The target was an archaeal class IV adenylate cyclase.

Target sequence: MQRSLKNNLEIEIKARVQSLQDVEKKIIEMGGIFVREELQEDEYFSHPCRDFANTDEALRLRKNGSNIILTYKGKRIDNITKTREEYEAIVNREIREILIKLGFSPFASISKTRKIYILGDIEISLDNVKELGSFVEIETHGDYKDGKERIMDLAKKLSLGNLEKRSYLEMVVNKDG

Starting minibinder sequence: LSEEEERRLREIARKGIEEYRDEFLAAKTNREKQRLRDILEKKYMLTPRELKRLVGLLAERIEEIRAEEAAQ

Predicted structure:
Amino acid sequence: MQRSLKNNLEIEIKARVQSLQDVEKKIIEMGGIFVREELQEDEYFSHPCRDFANTDEALRLRKNGSNIILTYKGKRIDNITKTREEYEAIVNREIREILIKLGFSPFASISKTRKIYILGDIEISLDNVKELGSFVEIETHGDYKDGKERIMDLAKKLSLGNLEKRSYLEMVVNKDG
Amino acid sequence: LSEEEERRLREIARKGIEEYRDEFLAAKTNREKQRLRDILEKKYMLTPRELKRLVGLLAERIEEIRAEEAAQ
């Protein structure tokens, strides 16, 4: 396995919540540090020769203000924590046409407002997702066992009981089915 | 992040606070804090992951400065 797999393993859980404000208060009380709030406009692309739905892969182009970020997400290896390989690059607007010329096709869009906190090396995202509702994501990177234990412990402390196994992409695609 | 990347981000935090010291110490709202961090993100072309680490380093340094000033 290439070195990048070990360095780019994302360990994440997602929970549906009734009040982002209630969770935010708990984060602040625990010493969470506000990072930023941003509008994320995500566009997902299908591969010309691979069925990403079948391989459990995703290619996303995200606009968050002036930045454009291309993200590849690999197959999930744990459906509880959504653990998967992830690579990101800052790109410019030409990337969208490059992808289209290479045969990739846009097929889904997601718009959300995300407020980001950190607690040590753990990232906590408070999401208001257009047409899907309010969610909290907790993620970290690194060793699978250690990362999983730390994010599950935090989820318990934040009283996140309504875990959502689907990605936002899956909710949009399957819900419209 | 590598040790080299960590060292770079610590230097960026130090320089950023030196350049914008009064603004960092006075910032109270999330909007004020975000504006300062966005300036550094653009200036140093930080990735999202680098920015999140930098925010932690900035918070540490600001707390250190406030503690030093309170001890005087």

Nothing was measured; all structures and effects on binding were computed predictions.

In trial 1, the binder edit D38→Y made the starting design a far poorer predicted binder. In helix 2, D38 had formed a salt bridge with target R36. Tyrosine is bulky and uncharged, so it probably gave up an important attraction. The variant could not be placed reliably on the target, and the starting design remained the running best.

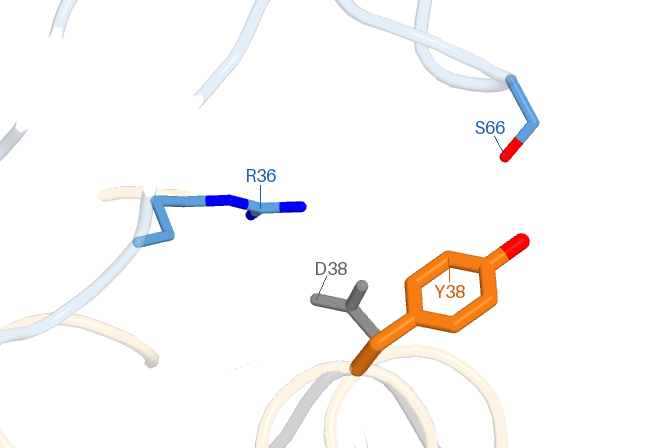
D38→Y, overlaid on the earlier pose near target R36 and S66, with the old side chain gray, the new one orange and target residues blue. Here and below, any dashes link polar atoms that lie close in one sampled model; a bond that most other predictions lack is treated as absent in the text.

In trial 2, P48→K and V55→F together made the modelled interaction much weaker than that of the running best. Both positions lay in binder helix 3, where P48 had rested against target I69 and V55 against target V35. No dependable binding geometry emerged. Added charge or bulk may have disturbed these nonpolar contacts, but the effects could not be separated, and both edits were dropped.

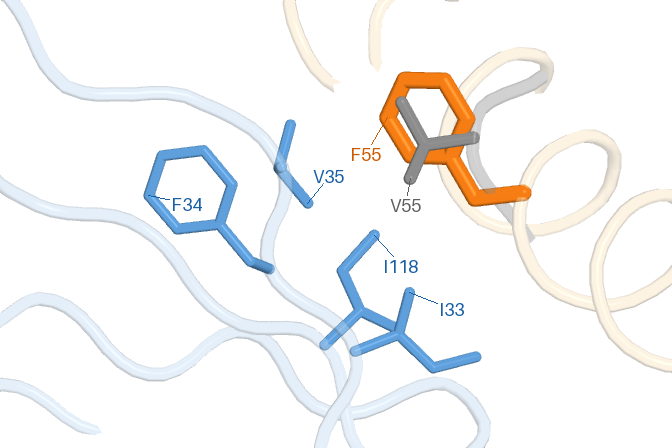
V55→F with target I33, F34, V35 and I118.

When trial 3 introduced L51→K, the prediction was much looser binding. L51, in helix 3, had packed against target R36. Lysine would put a positive charge beside that arginine, so repulsion was a plausible cause, although the variant's contacts were uncertain. The edit was discarded.

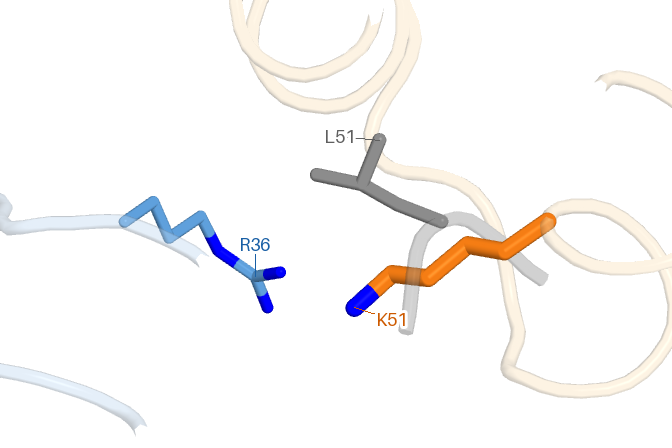
L51→K with target R36.

Trial 4 paired N30→K with R49→Q and gave a far poorer predicted binder than the running best. Binder N30, in helix 2, had lain against target F34, and binder R49, in helix 3, against target H141. With no reliable model of the new complex, the loss could not be assigned to either edit. Neither was kept.

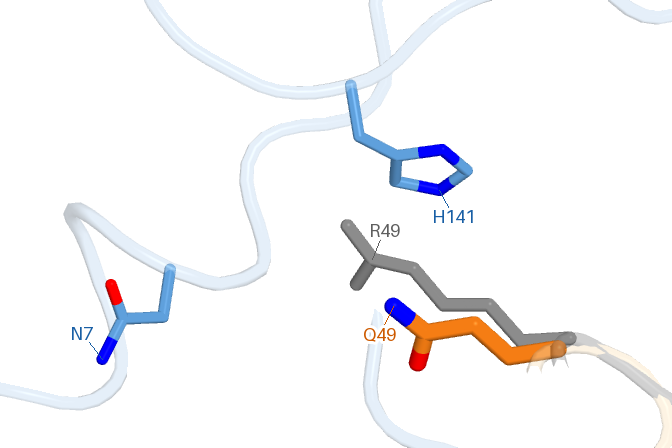
R49→Q, overlaid on the earlier pose near target N7 and H141.

In trial 5, R49→E alone made the computed interaction much weaker. Glutamate shortened the side chain that had reached target H141 and reversed its charge. Either change might have mattered, but the old contact did not explain so large a loss, and the new contacts were unresolved. The running best retained R49.

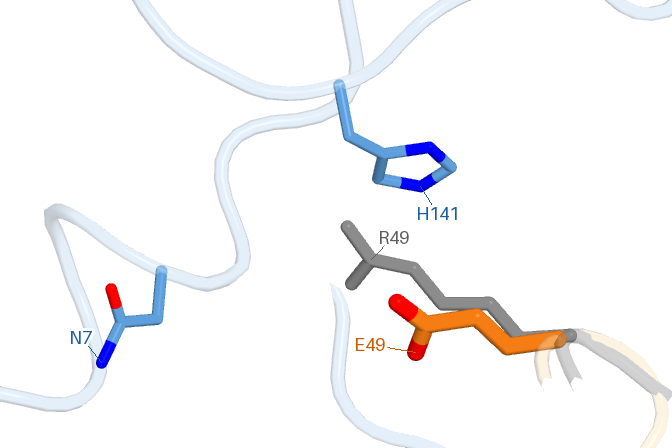
R49→E, overlaid on the earlier pose near target N7 and H141.

With E41→L and V55→L in trial 6, binding was expected to be far looser. Binder E41, in helix 2, had made a salt bridge with target R36 and a hydrogen bond to target N67, and a leucine side chain can make neither. The other edit reshaped the side chain facing target V35. Either could have contributed, the variant found no convincing placement, and both were set aside.

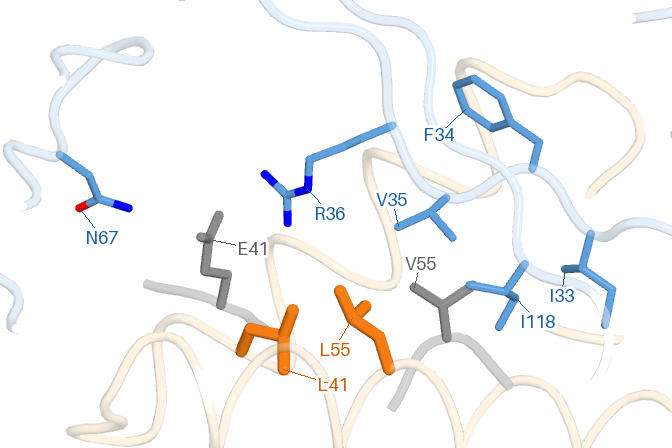
V55→L and E41→L with target I33, F34, V35, R36, N67 and I118.

In trial 7, Q34→Y and L51→W produced a poorer predicted binder than the running best. Binder Q34, in helix 2, had packed against target R36 and E37 and hydrogen-bonded to the backbone of the latter, while binder L51 had touched the same arginine. Two large rings may have crowded this region, although their positions were uncertain. The pair was not carried forward.

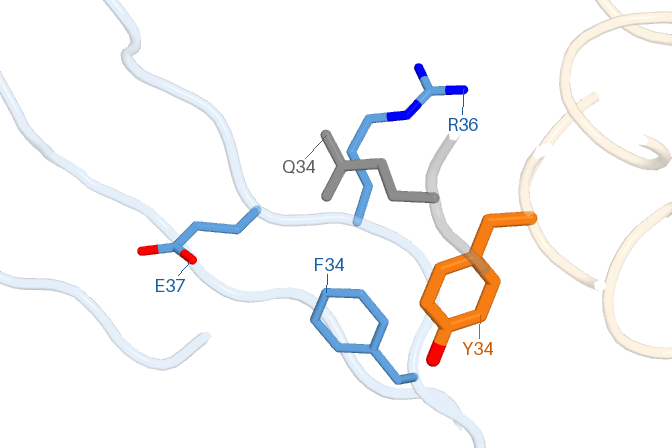
Q34→Y with target F34, R36 and E37.

In trial 8, R37→K made the modelled interaction much weaker. From helix 2, binder R37 had hydrogen-bonded to the backbone of target F34. Lysine preserved the charge, yet no trustworthy complex resulted. This suggested that the position depended on arginine's reach and its flat, hydrogen-donating guanidinium group, and R37 stayed.

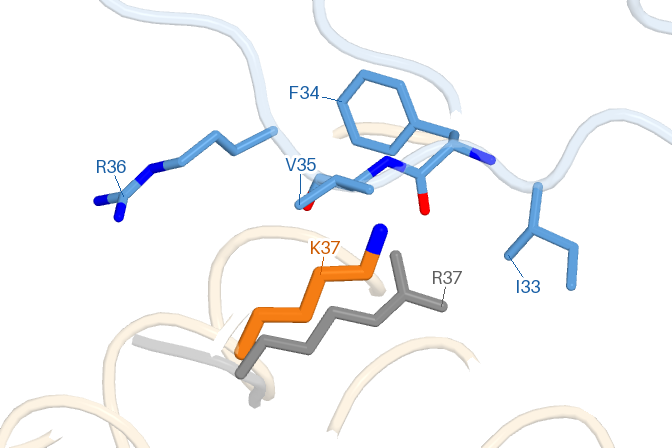
R37→K, overlaid on the earlier pose near target I33, F34, V35 and R36.

Introducing L51→P in trial 9 led to looser predicted binding. Proline lacks leucine's reach toward target R36 and has no backbone NH to hydrogen-bond within a helix. Lost packing or a distorted helix 3 could have been responsible, but the structure was too uncertain to tell. The edit was rejected.

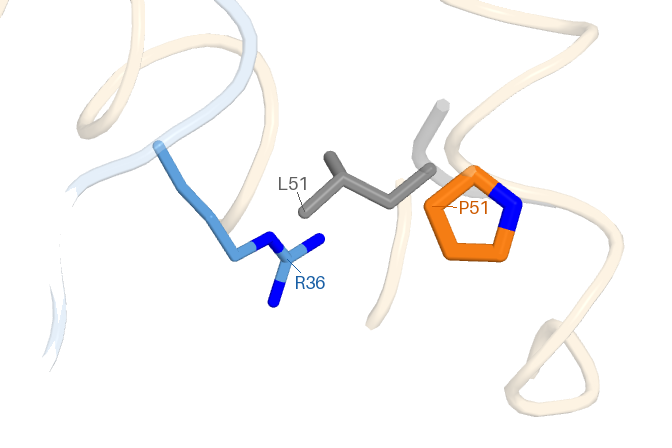
L51→P with target R36.

In trial 10, V55→M made the design a far poorer binder by prediction. The compact valine had sat against target V35, whereas the methionine variant had no well-defined bound position. The longer side chain probably needed more room than this spot offered, and the running best kept its valine.

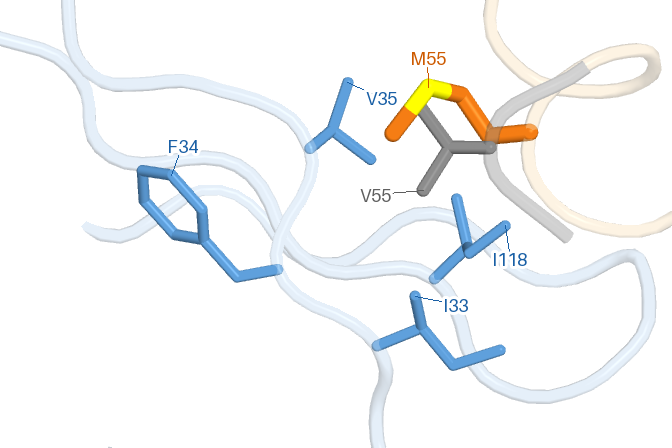
V55→M with target I33, F34, V35 and I118.

In trial 11, Q34→Y on its own made the computed interaction weaker. The new contacts were unclear, but tyrosine probably could not reproduce glutamine's hydrogen bond to the backbone of target E37. The edit was dropped. Since it was harmful alone, the paired result in trial 7 said little about tryptophan at binder position 51.

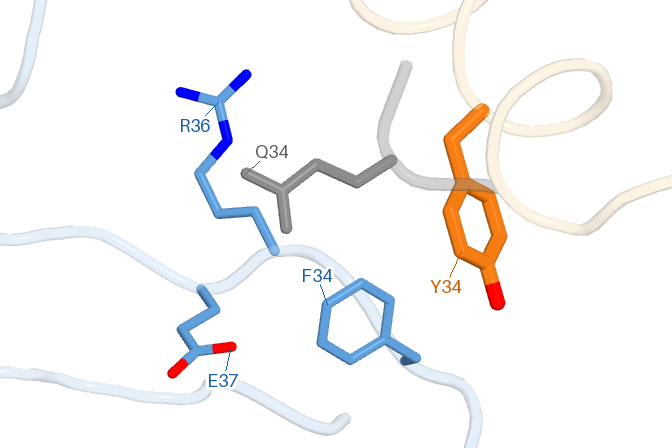
Q34→Y with target F34, R36 and E37.

When trial 12 introduced P48→H, the prediction was tighter binding. Near the start of helix 3, proline had packed against target I69; histidine instead formed a hydrogen bond to target E123. Binder K52 also lost its packing against target I116. A polar partner for the target's carboxylate apparently outweighed the lost nonpolar contacts, and this variant became the running best.

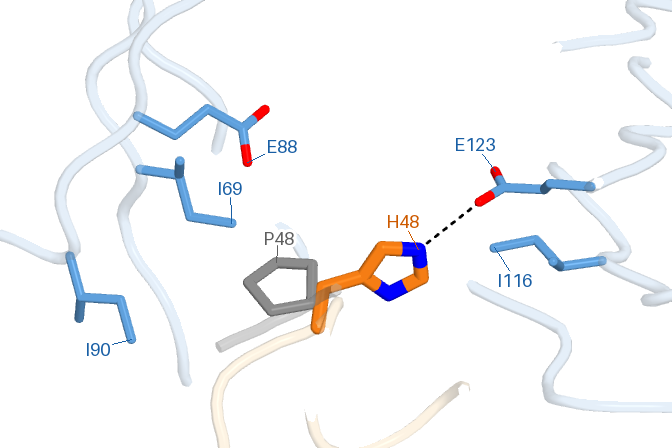
P48→H with target I69, E88, I90, I116 and E123.

In trial 13, L51→Y gave a better predicted binder than the running best carrying H48. Leucine had touched only target R36, while tyrosine packed against both target V35 and R36. Binder R37 also gained a hydrogen bond to the backbone of target V35. The ring likely supplied a broader packing surface without lysine's charge or proline's strain on the helix. Y51 was carried forward with H48.

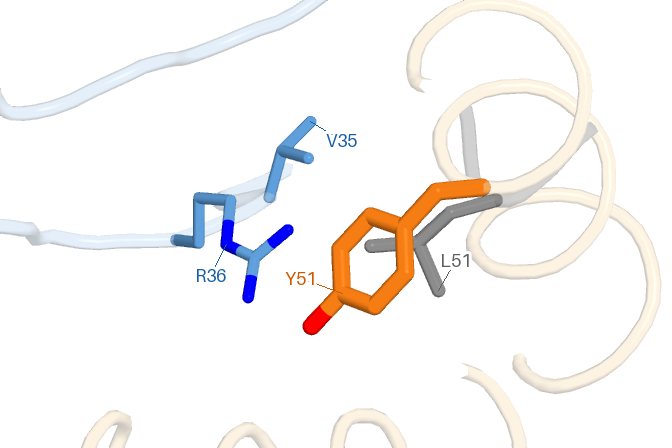
L51→Y with target V35 and R36.

In trial 14, V55→Y made the modelled interaction much weaker than that of the new running best. Valine's contact with target V35 gave way to a complex that could not be modelled with confidence. As with methionine, excess size was the likely cause, a reading also consistent with the paired trials containing phenylalanine and leucine here. V55 was retained.

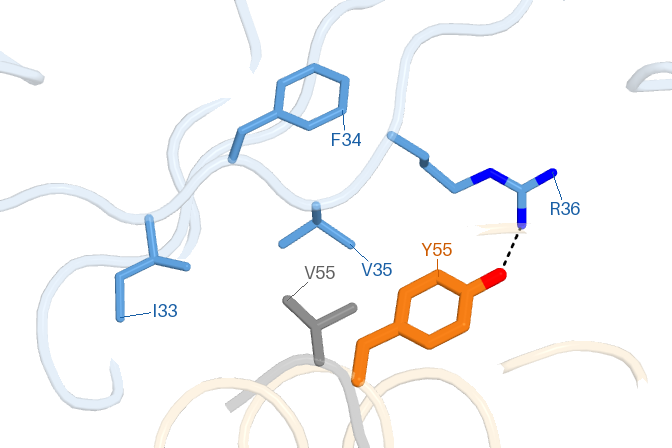
V55→Y with target I33, F34, V35 and R36.

With E41→V in trial 15, binding was expected to be looser. Glutamate had formed a salt bridge with target R36 and a hydrogen bond to target N67, whereas valine only grazed the arginine. The backbone of target V35 gained a hydrogen bond from binder Y51 but lost the one from binder R37. That exchange seemingly did not make up for the missing carboxylate, and E41 stayed.

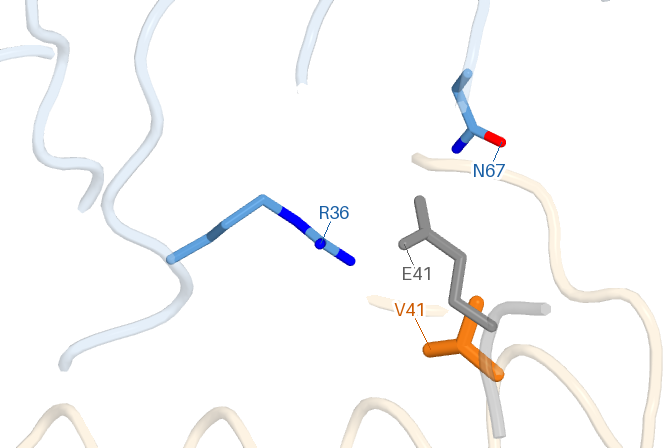
E41→V with target R36 and N67.

In trial 16, L9→V and A59→H together made the design a better predicted binder than the running best. Binder position 9, in helix 1, had no persistent contact with the target before or after. Binder A59, in helix 3, had touched target I33 in the starting design but no longer did so steadily, and the larger histidine packed against that residue. This contact was a plausible source of the gain, although neither edit was tested alone. Both were kept.

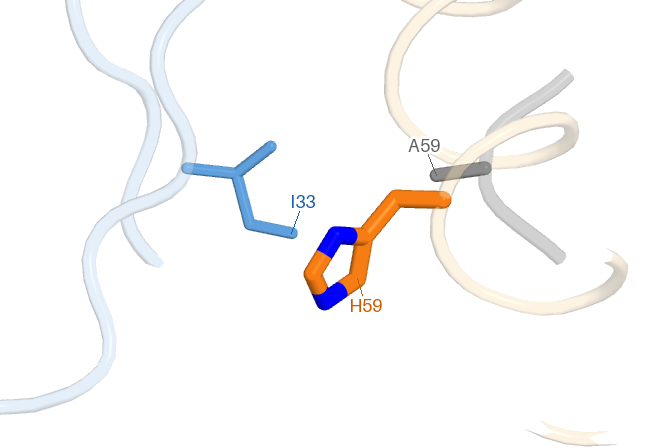
A59→H with target I33.

The best design overall carried L9→V, P48→H, L51→Y and A59→H. It was predicted to bind far better than the starting design, and its interface was modelled with confidence.

Final sequence: LSEEEERRVREIARKGIEEYRDEFLAAKTNREKQRLRDILEKKYMLTHREYKRLVGLLHERIEEIRAEEAAQ

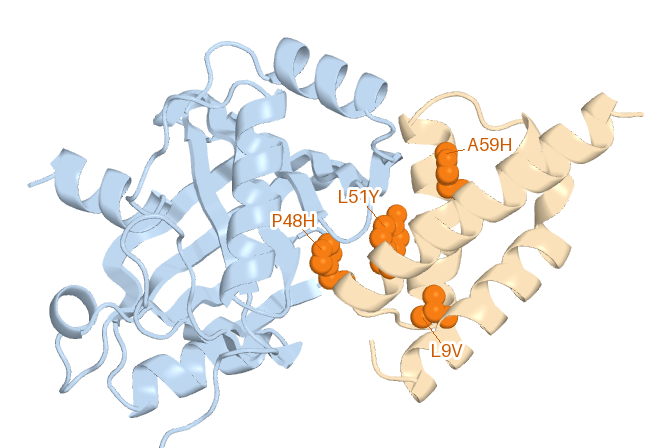
The whole final complex, with the target pale blue, the binder pale orange and the side chains that differ from the start as orange spheres.

Taken together, the predictions favored a binder that laid helices 2 and 3 against the target's strands, especially the stretch from I33 to E37. Helix 2 supplied mainly polar contacts. Acidic side chains at binder positions 38 and 41 paired with target R36, glutamine at 34 bonded to the backbone of target E37, and arginine at 37 bonded to the backbone of target F34 and V35. Binder N30 packed against target F34, though its contribution was never isolated.

On helix 3, the predictions favored histidine at 48 as a hydrogen-bond partner for target E123, which also formed a salt bridge with the unedited binder K52. Packing was best served by tyrosine at 51 across target V35 and R36, a compact valine at 55 against target V35, and probably histidine at 59 against target I33. The changes to avoid in the binder, according to the predictions, were replacing either acid with a nonpolar or aromatic residue, enlarging position 55, and placing tyrosine at 34, lysine at 37, glutamate at 49, or lysine or proline at 51.